# Tuning a nanobody against acylphosphatase, one side chain at a time

The target is an acylphosphatase from Staphylococcaceae, a small enzyme that hydrolyzes acyl phosphates. The site spans parts of its helices, a loop and a strand, offering both hydrophobic side chains and exposed backbone.

Target sequence: MNGKHIKVFGRVQGVGFRFFTTQLAKKHKIVGTVENVRDYVEIYASGEEKQLSQFVNGVIQGVAPASVVENYTIEDTTLDEKTKHFKTL

Starting nanobody: QVQLVESGGALVQPGGSLRLSCAASGFTVSSWNMRWYRQAPGKEREWVAGITGAGGFYSYEDSVKGRFTISRDDARNTVYLQMNSLKPEDTAVYYCAKLNVGPGPKMSLYWGQGTQVTVSS

Computed backbone of the complex, before any changes:
């Protein structure tokens, strides 16, 4: 499946970022994962093109209301076709 | 051009209530993360509450939880802060802020001019 590999940096851990990412993914029917990795949050996401674009825009603005995204990266990627849910890791 | 105009600040007694408004122009409030900050005399500006564009999620600084409510009215392009059970410690200038996303990944805030809230007998 075509998808996005996203890393977000800043005040993004300890502010509920993974929880709010999962809630937003449910709203937009996104499958994939979110994980705290070192000092950033790492997201793999796939879904319908318009829904995925809206999801990505929400994430990079800071999906957690108390978060501050200072920097991010987005790359095209491929997710396993068996991915059926959005999981917090 | 982005403009944020706060209003509703007043002098109130402890235990009172106020509703602050942040009227926005030059952008749609429901598309952007919006925040309230406050600054007491001699102190740094501190985050009070936020509401996200995507998802409409909201959160509060611990000292105002259960007393303050952030909301927005998309038809009026306005963000509100309902403040109940006001305490002298809430005395500050309150600022509305909009997230500014430039062409790169760098983030900053647009600020309004602020509205004074004074809680005093």

Numbering is sequential along each chain and follows no antibody scheme. On the target, Phe20, Leu24 and Gln61 lie in helices, the loop runs from Gly62 to Val68, and the strand continues from Val69 to Tyr72. Every change is in one of the nanobody's binding loops: CDR1, CDR2 or CDR3.

All structures here come from a model, and the effects on binding are predicted from them, not measured.

## Round 1: Arg35 to Leu

Q: What happens when this CDR1 arginine becomes a shorter, hydrophobic leucine?

A: The model finds binding far less likely than for the starting design. Arg35 hydrogen-bonds to the backbone of target Ser67, which a leucine side chain cannot do. The variant has no reliable predicted placement, so the cause is uncertain. Arg35 stays.

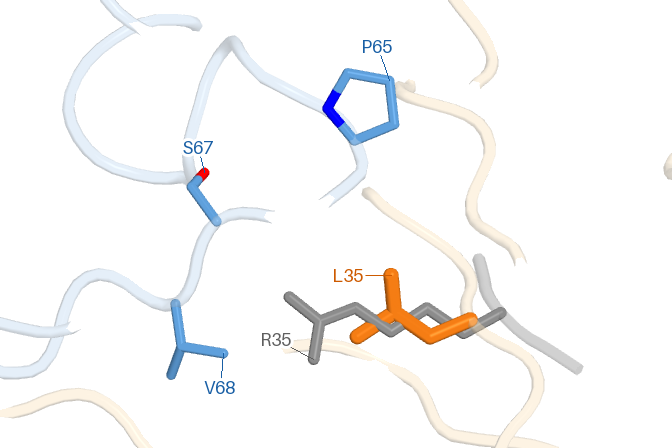
Arg35 to Leu, with the old side chain in gray, the new one in orange, and target Pro65, Ser67 and Val68 in blue. These views use one predicted model apiece and draw its polar contacts as dashes; the text counts only contacts that most of the models share.

## Round 2: Pro105 to Gly

Q: How does glycine fare in place of this CDR3 proline?

A: Predicted binding becomes far more likely, making this the best design so far. Proline rests against target Tyr72, whereas glycine only grazes the strand.

Elsewhere, binder Arg35 adds a hydrogen bond to the backbone of target Pro65. Binder Val101 meets target Val69 and bonds through its backbone to target Gln61, while binder Ser31, Trp32 and Asn33 give up contacts with that glutamine. Removing proline's rigid ring may let CDR3 settle more comfortably.

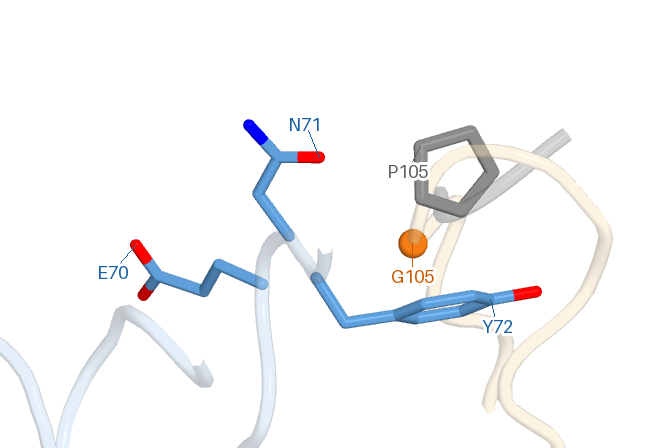
Pro105 to Gly, beside target Glu70, Asn71 and Tyr72.

## Round 3: Arg35 to Tyr

Q: What does tyrosine do at position 35 of CDR1?

A: By the model, the chance of binding is about the same, and Arg35 is kept. Tyrosine loses the hydrogen bonds to the backbone of target Pro65 and Ser67, and contacts with target Gln61 shift from binder Val101 back to CDR1. Arginine's bonds thus look dispensable here, so their loss alone may not explain the leucine result.

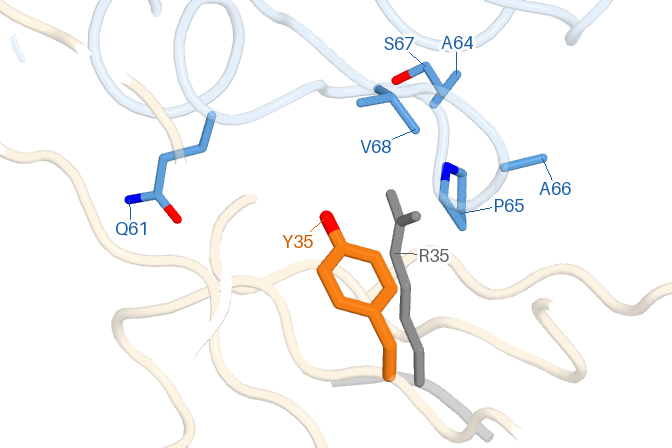
Arg35 to Tyr, with target Gln61 and Ala64 through Val68.

## Round 4: Gly50 to Ile

Q: What if this CDR2 glycine becomes a branched isoleucine?

A: The variant is far less likely to bind, the model says, and is dropped. Isoleucine presses against target Pro65, which glycine only brushes. However, binder Arg35 loses its bonds to the target loop, and framework residue Trp47 loses target Ala66. The added bulk probably disturbs its neighbors.

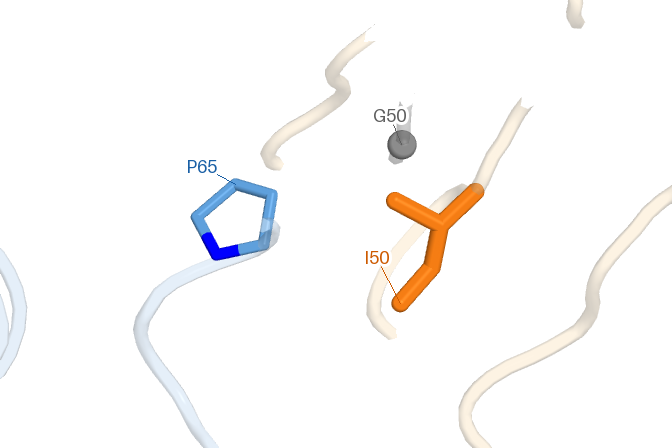
Gly50 to Ile, next to target Pro65.

## Round 5: Phe57 to Tyr

Q: How does adding a hydroxyl to this CDR2 ring play out?

A: The modelled likelihood of binding falls sharply, so Phe57 remains. Phenylalanine lies against a largely hydrophobic patch of target Phe20, Gln23, Leu24, Val63 and Pro65. Tyrosine hydrogen-bonds to the Leu24 backbone but loses close packing with Gln23 and Leu24, and binder Arg35 loses its bond to Pro65. Accommodating the polar tip may pull the ring out of place.

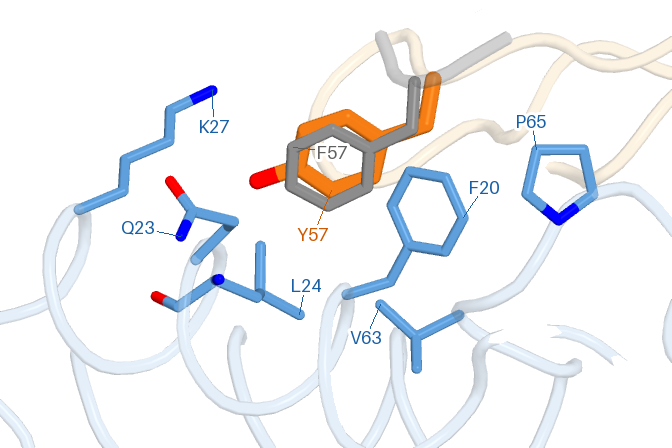
Phe57 to Tyr, among target Phe20, Gln23, Leu24, Lys27, Val63 and Pro65.

## Round 6: Gly104 to Tyr

Q: What comes of replacing this CDR3 glycine with a large aromatic residue?

A: Binding is much less likely in the model, and the change is discarded. Glycine skims target Glu70, Asn71 and Tyr72, while tyrosine skims only Asn71. Despite some new packing elsewhere, binder Arg35 and Val101 lose hydrogen bonds to target Pro65 and Gln61, respectively.

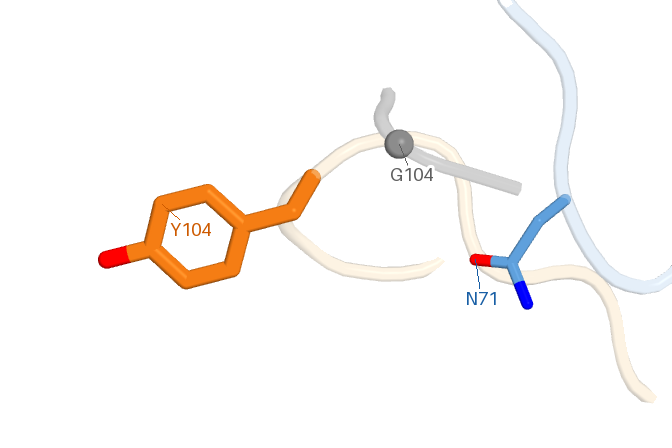
Gly104 to Tyr, near target Asn71.

## Round 7: Gly104 to Ser

Q: And a small, polar serine at the same position?

A: This too is predicted to be far less likely to bind, so Gly104 stays. Serine makes no lasting contact with the target, and binder Val101 loses contacts with target Gln61, Val69 and Tyr72. Since small and large replacements both suffer, the loop may need a backbone shape that favors glycine.

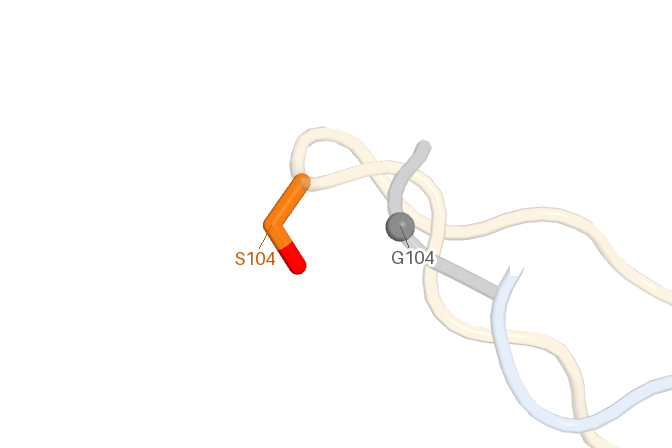
Gly104 to Ser, with the old binder laid onto the new pose and no target residue near enough to draw.

## Round 8: Gly55 to Glu

Q: What effect does a glutamate have at this point in CDR2?

A: It makes binding far less likely, by the model, and is not kept. Glycine lightly touches target Leu24 and Lys27. Glutamate might seem a natural partner for that lysine, but no dependable complex emerges. Crowding or backbone strain could be responsible.

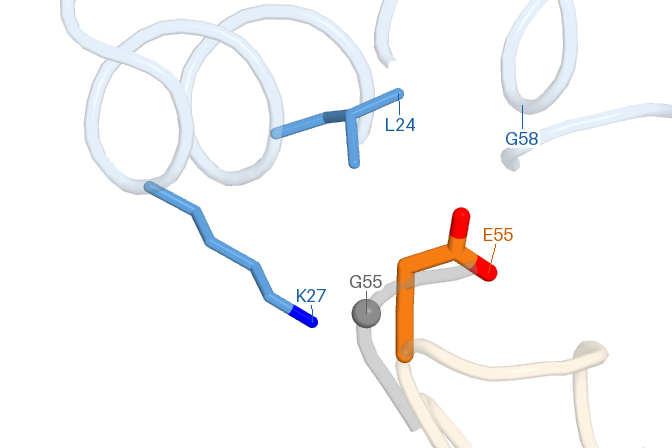
Gly55 to Glu, with target Leu24, Lys27 and Gly58.

## Round 9: Ser59 to Asp

Q: How does aspartate compare with this CDR2 serine?

A: The model rates it more likely to bind, and it becomes the best design so far. Both residues sit against target Pro65 and nothing else shifts, so the contacts do not explain the gain.

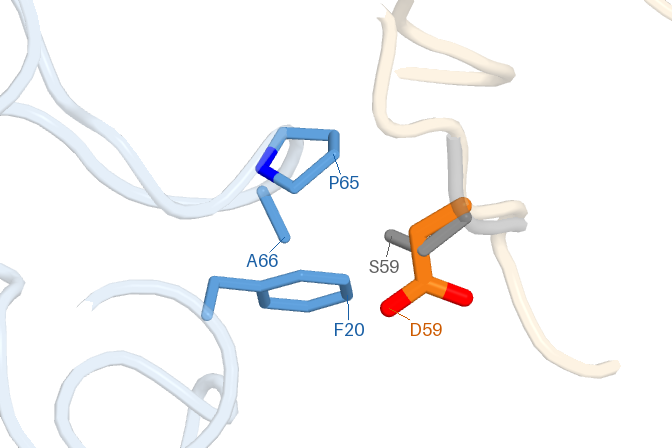
Ser59 to Asp, beside target Phe20, Pro65 and Ala66.

## Round 10: Gly50 to Asp

Q: What does aspartate do at position 50 of CDR2?

A: The predicted chance of binding drops steeply, and glycine is retained. Where glycine allows a light touch on target Pro65, aspartate leaves the model unable to place the nanobody reliably. A charged group may be hard to fit into so little space.

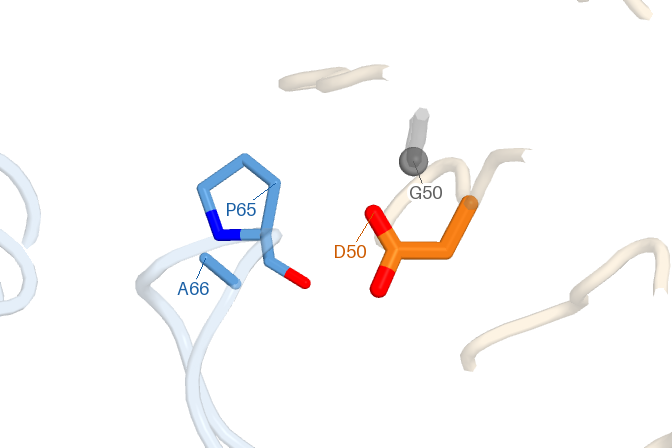
Gly50 to Asp, near target Pro65 and Ala66.

## Round 11: Gly50 to Phe

Q: How about an uncharged aromatic ring there?

A: Again the model judges binding far less likely, and Gly50 stays. No trustworthy complex is predicted. Branched, charged and aromatic replacements all fare badly, suggesting that the space beside target Pro65 is too tight for them.

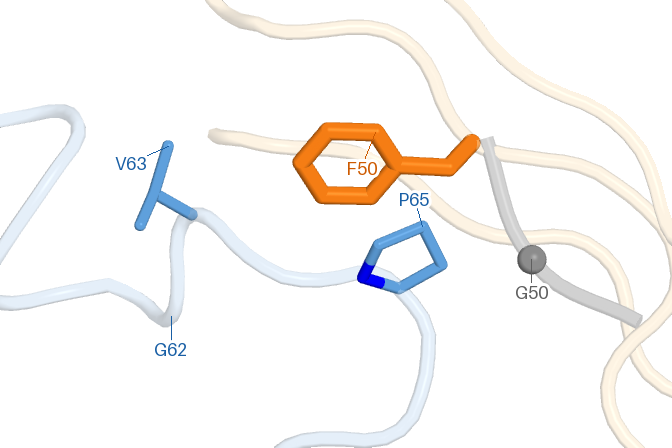
Gly50 to Phe, with target Gly62, Val63 and Pro65.

## Round 12: Met107 to Asn

Q: What follows when this CDR3 methionine becomes a shorter, polar asparagine?

A: Binding is more likely, according to the model, giving a new best design so far. Methionine leans on target Val68. Asparagine instead hydrogen-bonds to the backbone of target Ile60 and Val69, pairs backbone to backbone with Glu70, and rests against Tyr72.

An amide can both donate and accept hydrogen bonds, which probably suits this exposed backbone. Contacts with target Gln61 also move from binder Val101 to Ser31, Trp32 and Asn33.

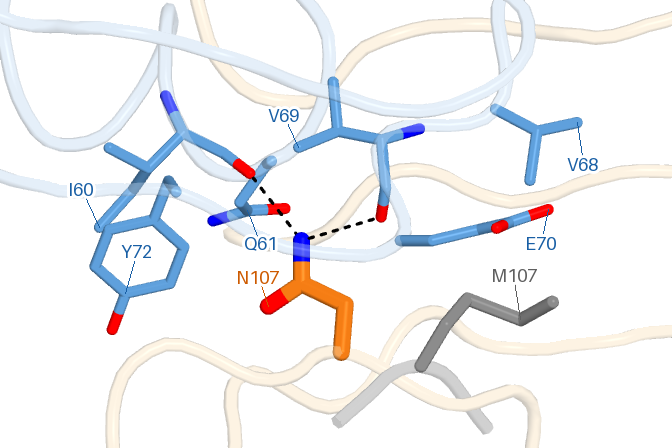
Met107 to Asn, among target Ile60, Gln61, Val68, Val69, Glu70 and Tyr72.

## Round 13: Asn107 to Tyr

Q: What if that CDR3 asparagine becomes tyrosine?

A: The design is less likely to bind in the model, so Asn107 is carried forward. Tyrosine lies against target Val68 and Glu70 but makes none of asparagine's hydrogen bonds. As with methionine, packing seems a poorer use of this position.

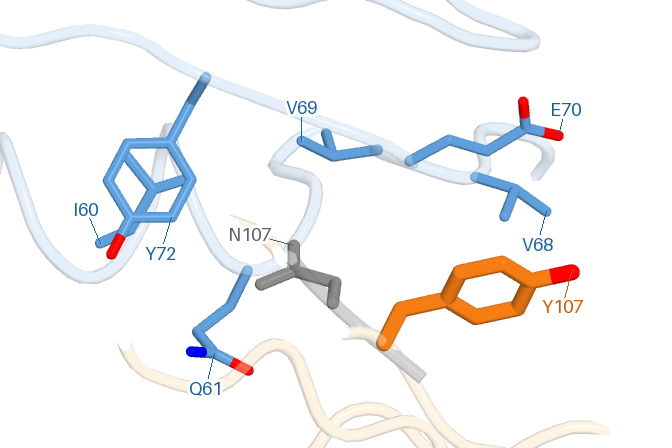
Asn107 to Tyr, among target Ile60, Gln61, Val68, Val69, Glu70 and Tyr72.

## Round 14: Asn33 to Asp

Q: How does swapping this CDR1 amide for an acid turn out?

A: Modelled binding becomes far less likely, and Asn33 remains. Asparagine sits against target Gln61 and hydrogen-bonds to the backbone of Gln61 and Gly62. The aspartate variant yields no reliable complex, perhaps because its charged side chain, though similar in shape, cannot donate hydrogen bonds.

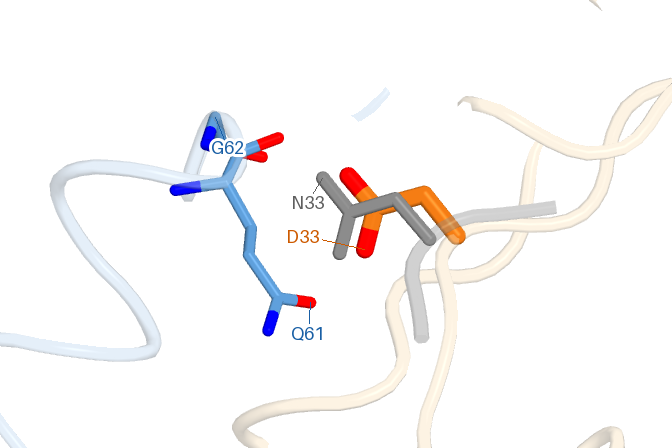
Asn33 to Asp, beside target Gln61 and Gly62.

## Round 15: Gly102 to Thr

Q: What does threonine do in place of this CDR3 glycine?

A: It lowers the predicted likelihood of binding and is set aside. A faint contact with target Tyr72 becomes a hydrogen bond from threonine's backbone, and binder Val101 and Asn107 gain packing. Binder Arg35, however, loses its bond to target Pro65. These mixed contacts do not clearly explain the decline.

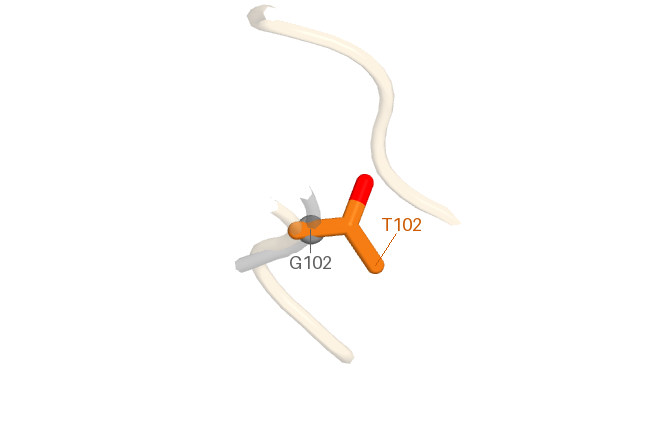
Gly102 to Thr, with no target residue near enough to draw.

## Round 16: Phe57 to Trp

Q: How does a larger ring fare at position 57 of CDR2?

A: The model sees binding as about equally likely, so Phe57 is kept. Tryptophan covers the same target patch, with some packing shifts elsewhere. That suggests tyrosine's trouble comes from its hydroxyl more than its size.

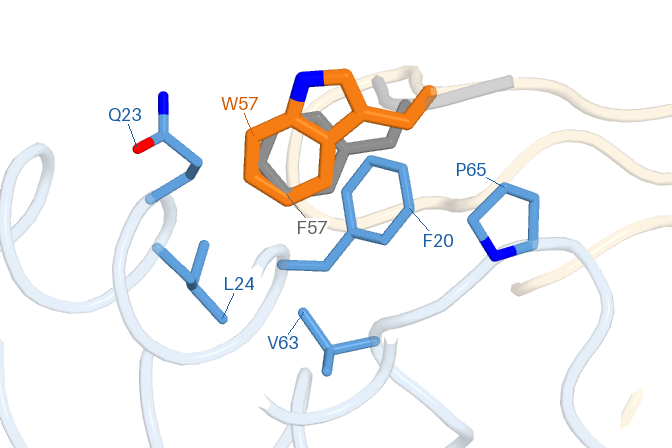
Phe57 to Trp, among target Phe20, Gln23, Leu24, Val63 and Pro65.

## What this target wants from a binder

The best design overall combines Pro105 to Gly, Ser59 to Asp and Met107 to Asn. By the model, it is far more likely to bind than the starting nanobody, and its interface is predicted with confidence.

Final nanobody: QVQLVESGGALVQPGGSLRLSCAASGFTVSSWNMRWYRQAPGKEREWVAGITGAGGFYDYEDSVKGRFTISRDDARNTVYLQMNSLKPEDTAVYYCAKLNVGPGGKNSLYWGQGTQVTVSS

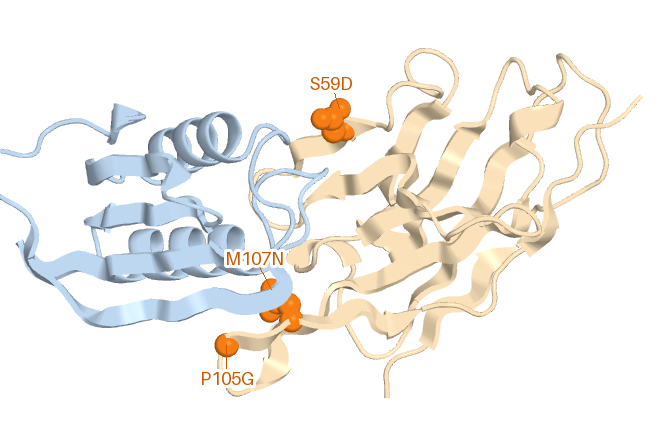
The final complex, with the target in pale blue, the binder in pale orange, and side chains that differ from the start as orange spheres.

The predictions favor neutral amides facing the target's backbone: binder Asn33 at target Gln61 and Gly62, and binder Asn107 at target Ile60 and Val69. They favor phenylalanine or tryptophan at binder position 57, over the patch around target Phe20 and Leu24. Along the target loop, arginine or tyrosine serves at binder position 35, and aspartate is preferred to serine at 59.

Glycine is favored over every alternative tried at binder positions 50, 55, 102, 104 and 105, and in the final complex Gly105 pairs backbone to backbone with target Tyr72. The predictions argue against filling those positions with side chains, and against leucine at 35, aspartate at 33, tyrosine at 57, and methionine or tyrosine at 107.